Scientist: The target is a MarR family transcriptional regulator from Methanobrevibacter, possibly just one domain of it.

Target sequence: MKIKPTEDEIWGNIGYIKISQSRYKTLKCLSSENLMPTEISKKTRLTPAQVSVALKDMKKKRIVRCMNEEAAKGRIYQCTDLGLRIIETLDETGFNPKD

Starting minibinder sequence: SLRRELIDLIQELIRLIEEAFGGGLSVNDFFGVSDEDLESFIDEEDPREARRMLRIIRRIVIFARGVLGDRYEELIDRSLELIEELQ

A model of the two together, with the target as the first chain:
Amino acid sequence: MKIKPTEDEIWGNIGYIKISQSRYKTLKCLSSENLMPTEISKKTRLTPAQVSVALKDMKKKRIVRCMNEEAAKGRIYQCTDLGLRIIETLDETGFNPKD
Amino acid sequence: SLRRELIDLIQELIRLIEEAFGGGLSVNDFFGVSDEDLESFIDEEDPREARRMLRIIRRIVIFARGVLGDRYEELIDRSLELIEELQ
């Protein structure tokens, strides 16, 4: 059964993402393509350590997931439905002077 | 009043959010709500408009919880308690 993210999950996680440049940049990268940590580091100019922490943190909150958990190397990450909804909502808030 | 108490708490949460961002975020701009809009909620007689404002206020509180983490838990919990009472 597929459960859609609640408004509370979206808005709580928007704060969690927006307060952290590393989380935001990592998630934004993954919103358009599936990437390995080294690719994320290159695209965002974050250090490998910053990317690793951001991925670990967001994976725990189910904002991102690893597509190939059993791999020793070359782990590929992607946005979950929650991660995509967070980015979509963040993109929407920049031009809306009133709700 | 309960509405006055909630608006006072929300104004404090807005200050704390903006402090956490070091002045890089205007909560009013981000949520599309002015200080006048928040103040007008206290005496709002139209139940549809009151519900709309309460929904925005709730979003601000939940956003604050994401930004602040474990800090100010009592302020956030009281705000949510008041929101539930006013629904």

Colleague: Every structure and outcome here comes from computational prediction, and none is measured.

Scientist: The first step is Phe30 to Leu, in the binder's second helix. Phe30 rests against the target's Trp11, Ile14, Lys18 and Thr93. Does the mutation improve predicted recognition of the target?

Colleague: No, predicted recognition worsens, so the starting design remains the baseline. Leu30 keeps Trp11 and Thr93 and picks up the target's Phe95, but loses Ile14 and Lys18. Leucine is hydrophobic too, but it probably cannot span this patch as a broad, flat ring does.

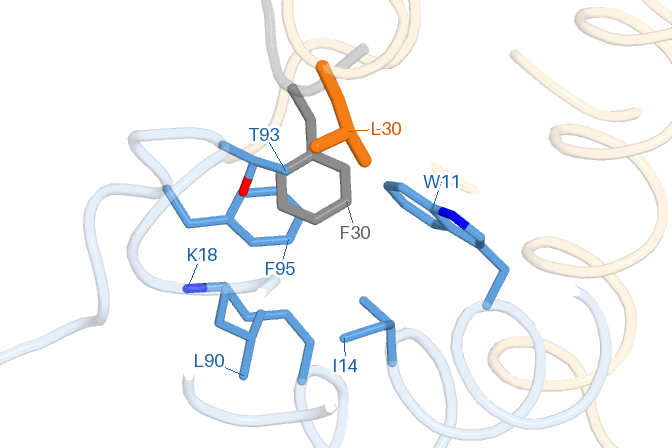
Phe30 to Leu beside target Trp11, Ile14, Lys18 and Thr93, with the old side chain in gray, the new one in orange and target residues in blue. In every panel, a dashed line is a polar contact in that particular model; the text goes by what most predictions agree on, which may be fewer bonds.

Scientist: Next is Arg58 to Lys, in the binder's fourth helix, where the arginine forms a salt bridge with the target's Asp8. Does that reduce predicted affinity?

Colleague: Yes, predicted affinity decreases, and Arg58 stays. Lys58 still makes the salt bridge, so the contacts alone don't explain the loss. Arginine's guanidinium group can offer a carboxylate paired hydrogen bonds, which may suit Asp8 better than lysine's single amine.

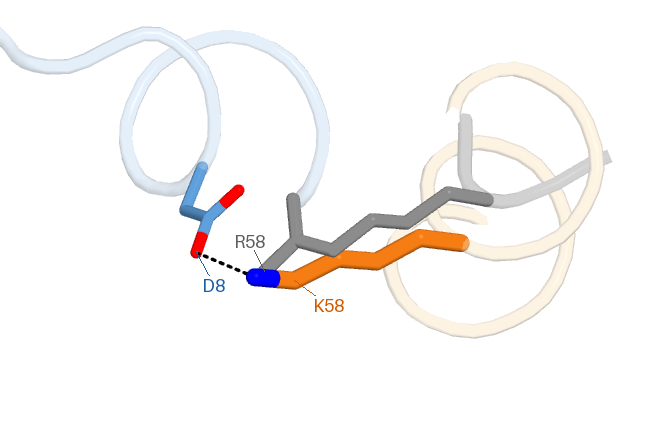
Arg58 to Lys, shown with target Asp8.

Scientist: Asp29, in the binder's second helix, has no consistent contact with the target. Give me a call on Asp29 to Asn: keep, cut, or indifferent?

Colleague: Indifferent; predicted binding is about level, and the baseline stands. Asn29 doesn't engage the target either, so the negative charge here seems to matter little.

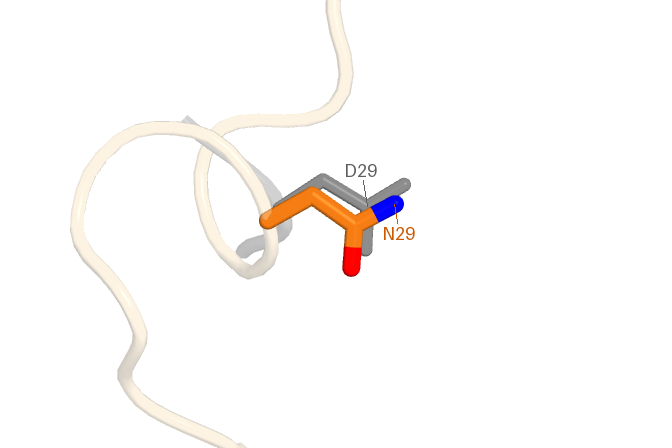
Asp29 to Asn, with no target residue near enough to be drawn.

Scientist: Gly66, in the binder's fourth helix, just brushes the target's Gly12, Gly15 and Tyr16. Does Gly66 to Gln improve recognition in the model?

Colleague: No, modelled recognition is far worse, and the mutation is dropped. The binder no longer has a reliable predicted placement on the target. Helices can approach very closely where glycines face each other, so a glutamine side chain probably has no room here.

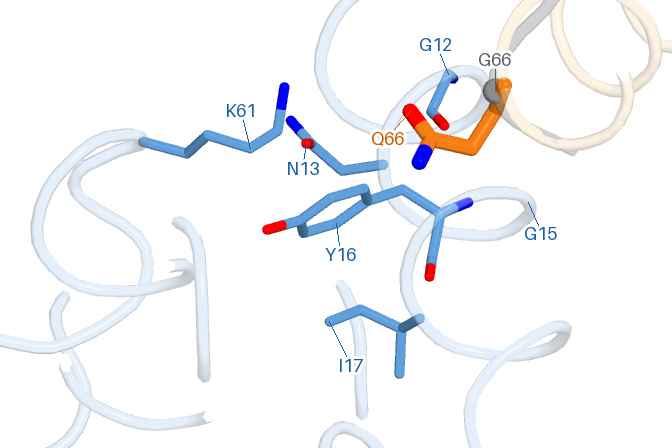
Gly66 to Gln, laid onto the earlier design's pose, near target Gly12, Gly15 and Tyr16.

Scientist: Now take Ala20 to Ile, Ile62 to Asp and Phe63 to Arg together. Ala20, in the binder's first helix, grazes the target's Ile19. In the fourth helix, Ile62 lies against the target's Asp8 and Trp11, and Phe63 against Ile14 and Gly15. Does the set lower expected affinity?

Colleague: Yes, expected affinity falls sharply, with no dependable bound arrangement, so none is kept. Asp62 would put a negative charge beside the target's Asp8, and Arg63 would push a charge into a nonpolar contact. Both are plausible causes, but neither can be separated from the other or from the added bulk of Ile20.

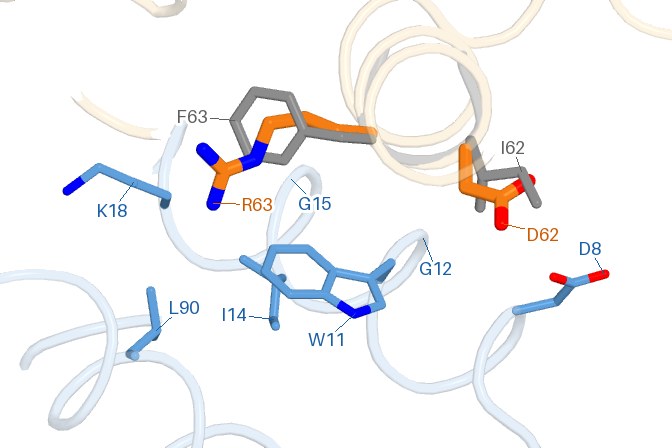
Phe63 to Arg and Ile62 to Asp, laid onto the earlier design's pose, near target Asp8, Trp11, Ile14 and Gly15.

Scientist: Leu25 sits in a binder loop and makes only glancing contact with the target's Lys18. What's your call on Leu25 to Phe?

Colleague: Keep; predicted binding improves, and this becomes the baseline. Phe25 settles against Lys18 and also reaches the target's Phe95. The larger ring likely covers more nonpolar surface, including the hydrocarbon stretch of the lysine side chain.

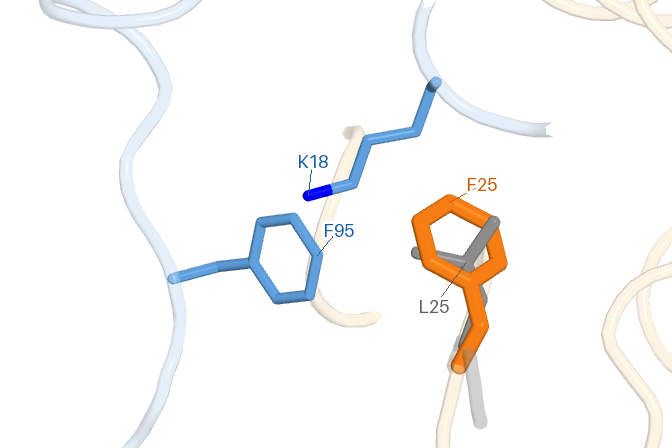
Leu25 to Phe, shown with target Lys18 and Phe95.

Scientist: The next step combines Phe30 to Lys, Arg59 to Leu and Phe63 to Met. Phe30 now contacts the target's Trp11, Ile14, Leu90, Thr93 and Phe95. Arg59, in the binder's fourth helix, pairs with the target's Glu7 and leans on Trp11, while Phe63 covers Ile14 and Gly15. Is predicted recognition better?

Colleague: No, it is predicted to be much worse, and the baseline is unchanged. The model cannot place this variant with confidence. Two aromatic rings and a salt bridge go at once, and a lysine is put into a largely hydrophobic patch. Any of these could contribute.

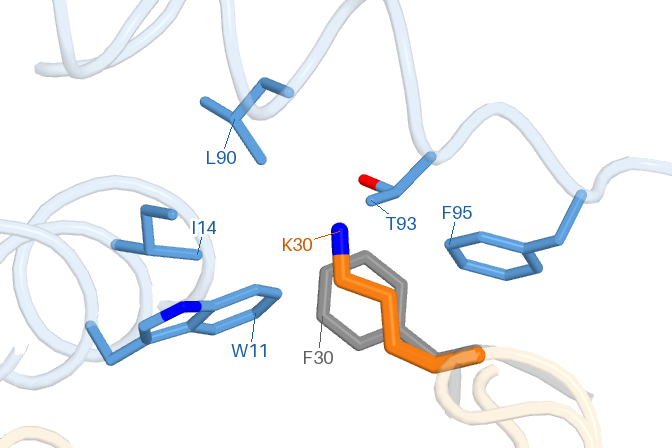
Phe30 to Lys, laid onto the earlier design's pose, among target Trp11, Ile14, Leu90, Thr93 and Phe95.

Scientist: What about Phe21 to Leu, Phe25 to Leu and Phe63 to Tyr? Phe21, in the binder's first helix, rests on the target's Lys18 and Ile19. Phe25 touches Lys18 and Phe95, and Phe63 touches Ile14 and Gly15. Does computed affinity drop?

Colleague: Yes, computed affinity decreases, so the set is discarded. Leu21 keeps both partners, but Leu25 only skims the target's Thr93. Tyr63 retains the old contacts and adds packing and a hydrogen bond with Lys18. Elsewhere, the binder's Gly66 gains a backbone-to-backbone hydrogen bond with the target's Tyr16, while Phe30 loses Leu90 and the binder's Val67 loses Ile19. The lost packing may outweigh the new hydrogen bonds, though no single mutation can be blamed.

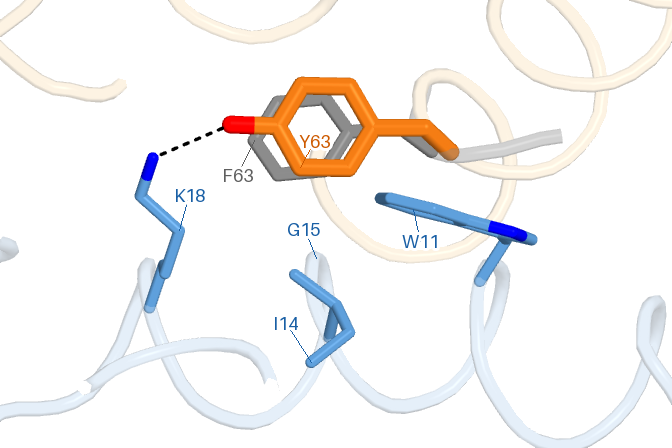
Phe63 to Tyr, shown with target Trp11, Ile14, Gly15 and Lys18.

Scientist: Back to the binder's Asp29, which still has no regular partner on the target. Asp29 to Glu: keep, cut, or indifferent?

Colleague: Indifferent; modelled binding is essentially flat, and Asp29 stays. The longer side chain finds no lasting contact either. Together with the asparagine result, this suggests the position tolerates modest polar changes.

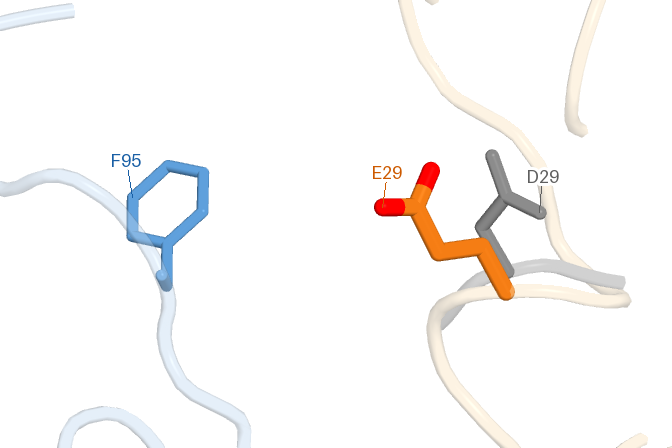
Asp29 to Glu, shown with target Phe95.

Scientist: Consider Phe21 to Tyr, Arg59 to Met and Ile62 to Ser. Phe21 lies on the target's Lys18 and Ile19, Arg59 on Glu7 and Trp11, and Ile62 on Asp8 and Trp11. Do they improve predicted recognition?

Colleague: No, predicted recognition worsens greatly, no trustworthy complex emerges, and the baseline holds. Methionine cannot form the salt bridge to Glu7, and serine is probably too small and polar to cover Trp11. The new hydroxyl at position 21 could also matter, since the mutations come together.

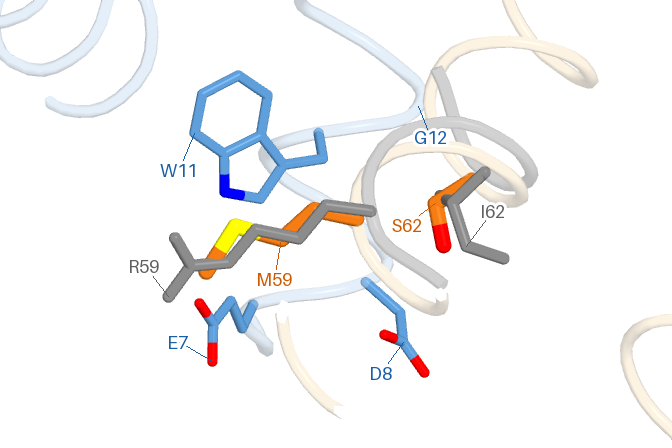
Ile62 to Ser and Arg59 to Met, shown with target Glu7, Asp8, Trp11 and Gly12.

Scientist: Next come Phe25 to Leu, Asp37 to Glu and Leu68 to Phe. Phe25 sits against the target's Lys18 and Phe95. Asp37, in the binder's third helix, and Leu68, in its fourth, make no sustained contact with the target. Do these reduce predicted affinity?

Colleague: No, predicted affinity increases, and all three pass into the baseline. Leu25 packs against Lys18 but gives up Phe95, and neither Glu37 nor Phe68 engages the target.

Scientist: Yet phenylalanine at position 25 was favored earlier. How does that fit?

Colleague: The contacts don't account for it. Glu37 or Phe68 might adjust the binder's own fold and how it presents the loop, but neither is tested alone. Nor does this step show that leucine is itself better at position 25.

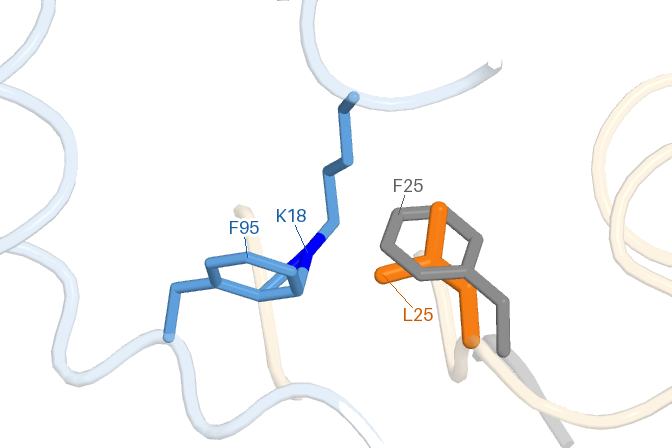
Phe25 to Leu, shown with target Lys18 and Phe95.

Scientist: On this baseline, the binder's Phe30 touches the target's Trp11, Ile14, Lys18 and Leu90. Give me a call on Phe30 to Leu here.

Colleague: Cut; predicted binding worsens, this time by a wide margin. Leu30 reaches only Trp11 and Thr93. It loses Ile14 and Lys18 in both backgrounds, which supports the idea that the ring's reach matters.

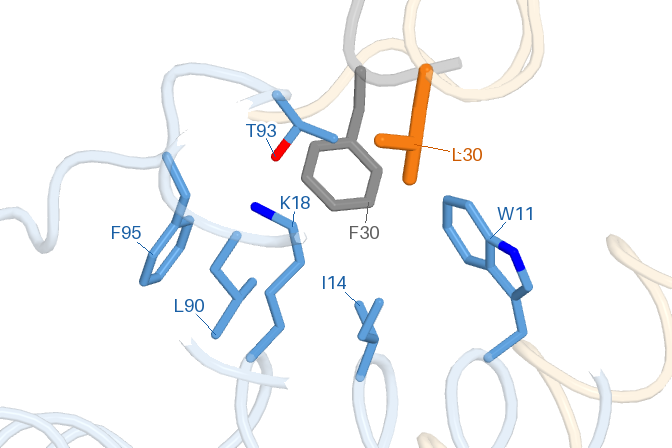
Phe30 to Leu, among target Trp11, Ile14, Lys18, Leu90 and Thr93.

Scientist: Then take Phe30 to His, starting from those same contacts. Does it improve modelled recognition?

Colleague: No, modelled recognition is far poorer, and Phe30 stays. His30 holds on to the target's Trp11 and Lys18 but loses the aliphatic Ile14 and Leu90. Its ring is smaller and more polar, so the site appears to need size and hydrophobicity as well as a flat shape.

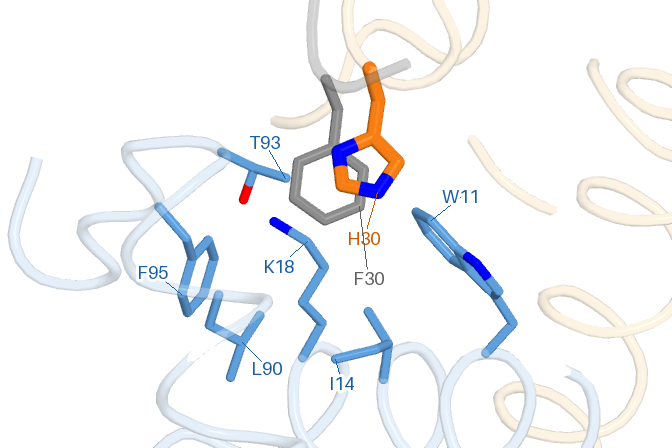
Phe30 to His, among target Trp11, Ile14, Lys18 and Leu90.

Scientist: Val67, in the binder's fourth helix, nestles against the target's Gly15 and Ile19. Does Val67 to Gln reduce expected affinity?

Colleague: Yes, expected affinity drops steeply, so the valine is retained. The prediction no longer settles on a convincing binding position. A compact nonpolar side chain suits this close approach, whereas glutamine would probably crowd it and bury an amide without hydrogen-bond partners.

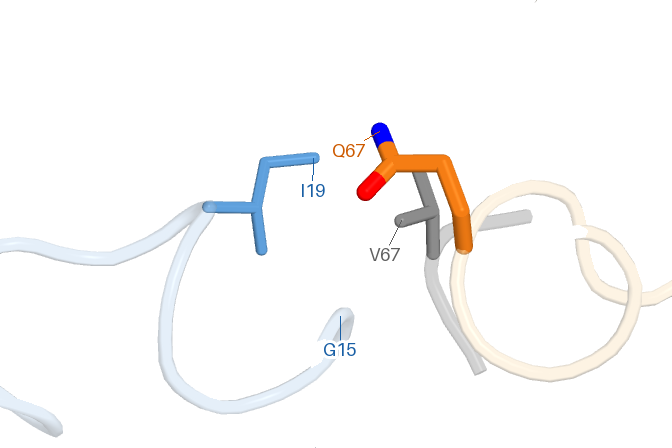
Val67 to Gln, shown with target Gly15 and Ile19.

Scientist: The binder's Ile62 still contacts the target's Asp8 and Trp11. Keep, cut, or indifferent on Ile62 to Met?

Colleague: Keep; computed binding improves, giving a new baseline. Met62 has the same partners, and the binder's Arg58 now packs against Asp8 in addition to forming its salt bridge. Methionine is unbranched and flexible, so it may fit the tryptophan more closely while letting the arginine settle. A need for nonpolar cover here would also fit the poorer predictions for the sets containing Asp62 or Ser62.

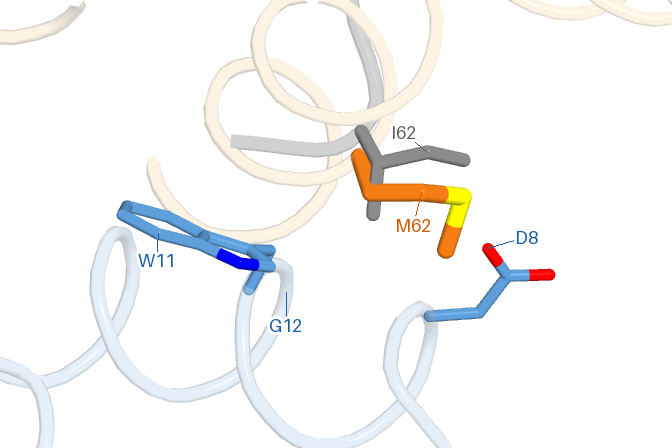
Ile62 to Met, shown with target Asp8, Trp11 and Gly12.

Scientist: Now Phe30 to Lys, Arg58 to Glu and Gly66 to His. Phe30 meets the target's Trp11, Ile14, Lys18, Leu90 and Thr93, Arg58 pairs with Asp8, and Gly66 lightly touches Gly12, Gly15 and Tyr16. Does predicted recognition improve?

Colleague: No, predicted recognition is far worse, with no credible placement, and the set is rejected. Lys30 would bring charge into the hydrophobic patch, Glu58 would repel Asp8, and His66 would crowd the glycines. Each is a likely liability, but their shares are unknown.

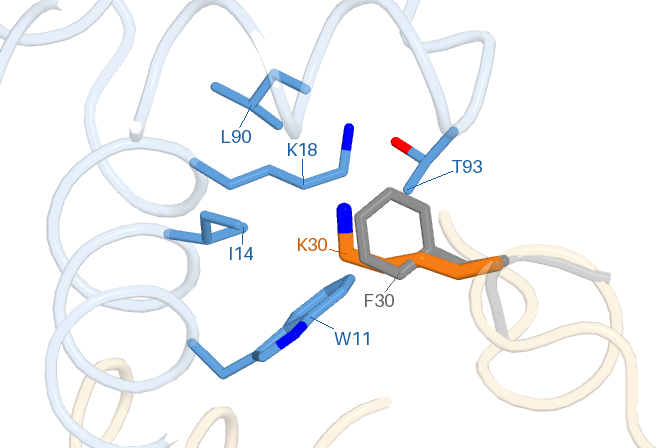
Phe30 to Lys, laid onto the earlier design's pose, among target Trp11, Ile14, Lys18, Leu90 and Thr93.

Scientist: Which design comes out best overall?

Colleague: The baseline carrying Asp37 to Glu, Ile62 to Met and Leu68 to Phe, with position 25 back at its original leucine. It is predicted to bind far better than the start, and its interface is modelled with confidence.

Final sequence: SLRRELIDLIQELIRLIEEAFGGGLSVNDFFGVSDEELESFIDEEDPREARRMLRIIRRIVMFARGVFGDRYEELIDRSLELIEELQ

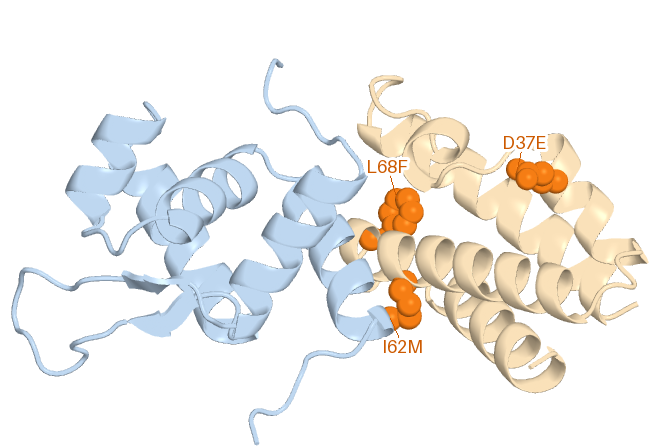
The final complex, with the target in pale blue, the binder in pale orange and the side chains that differ from the start as orange spheres.

Scientist: So what does this target want from a binder?

Colleague: The predictions favor close, nonpolar packing along the target helix bearing Trp11, Ile14, Gly15, Lys18 and Ile19. On the binder, Phe30 supplies a large hydrophobic ring that also reaches the target's Leu90 and Thr93, and methionine is preferred to isoleucine at position 62, against Trp11. Phe31 also rests on Trp11, Phe63 on Ile14, Gly15 and Lys18, and Phe21 on Lys18 and Ile19, though none of those three is varied alone. Either leucine or phenylalanine at position 25 can cover Lys18, depending on the background.

The target's acidic Glu7 and Asp8 are met by the binder's Arg59 and Arg58, with arginine favored over lysine at position 58. Where the binder passes the target's Gly12 and Gly15, the predictions favor staying small, with Gly66 and Val67. They argue against glutamine at either spot and against smaller or more polar replacements for Phe30. Less directly, they also disfavor placing acidic side chains opposite the target's Asp8.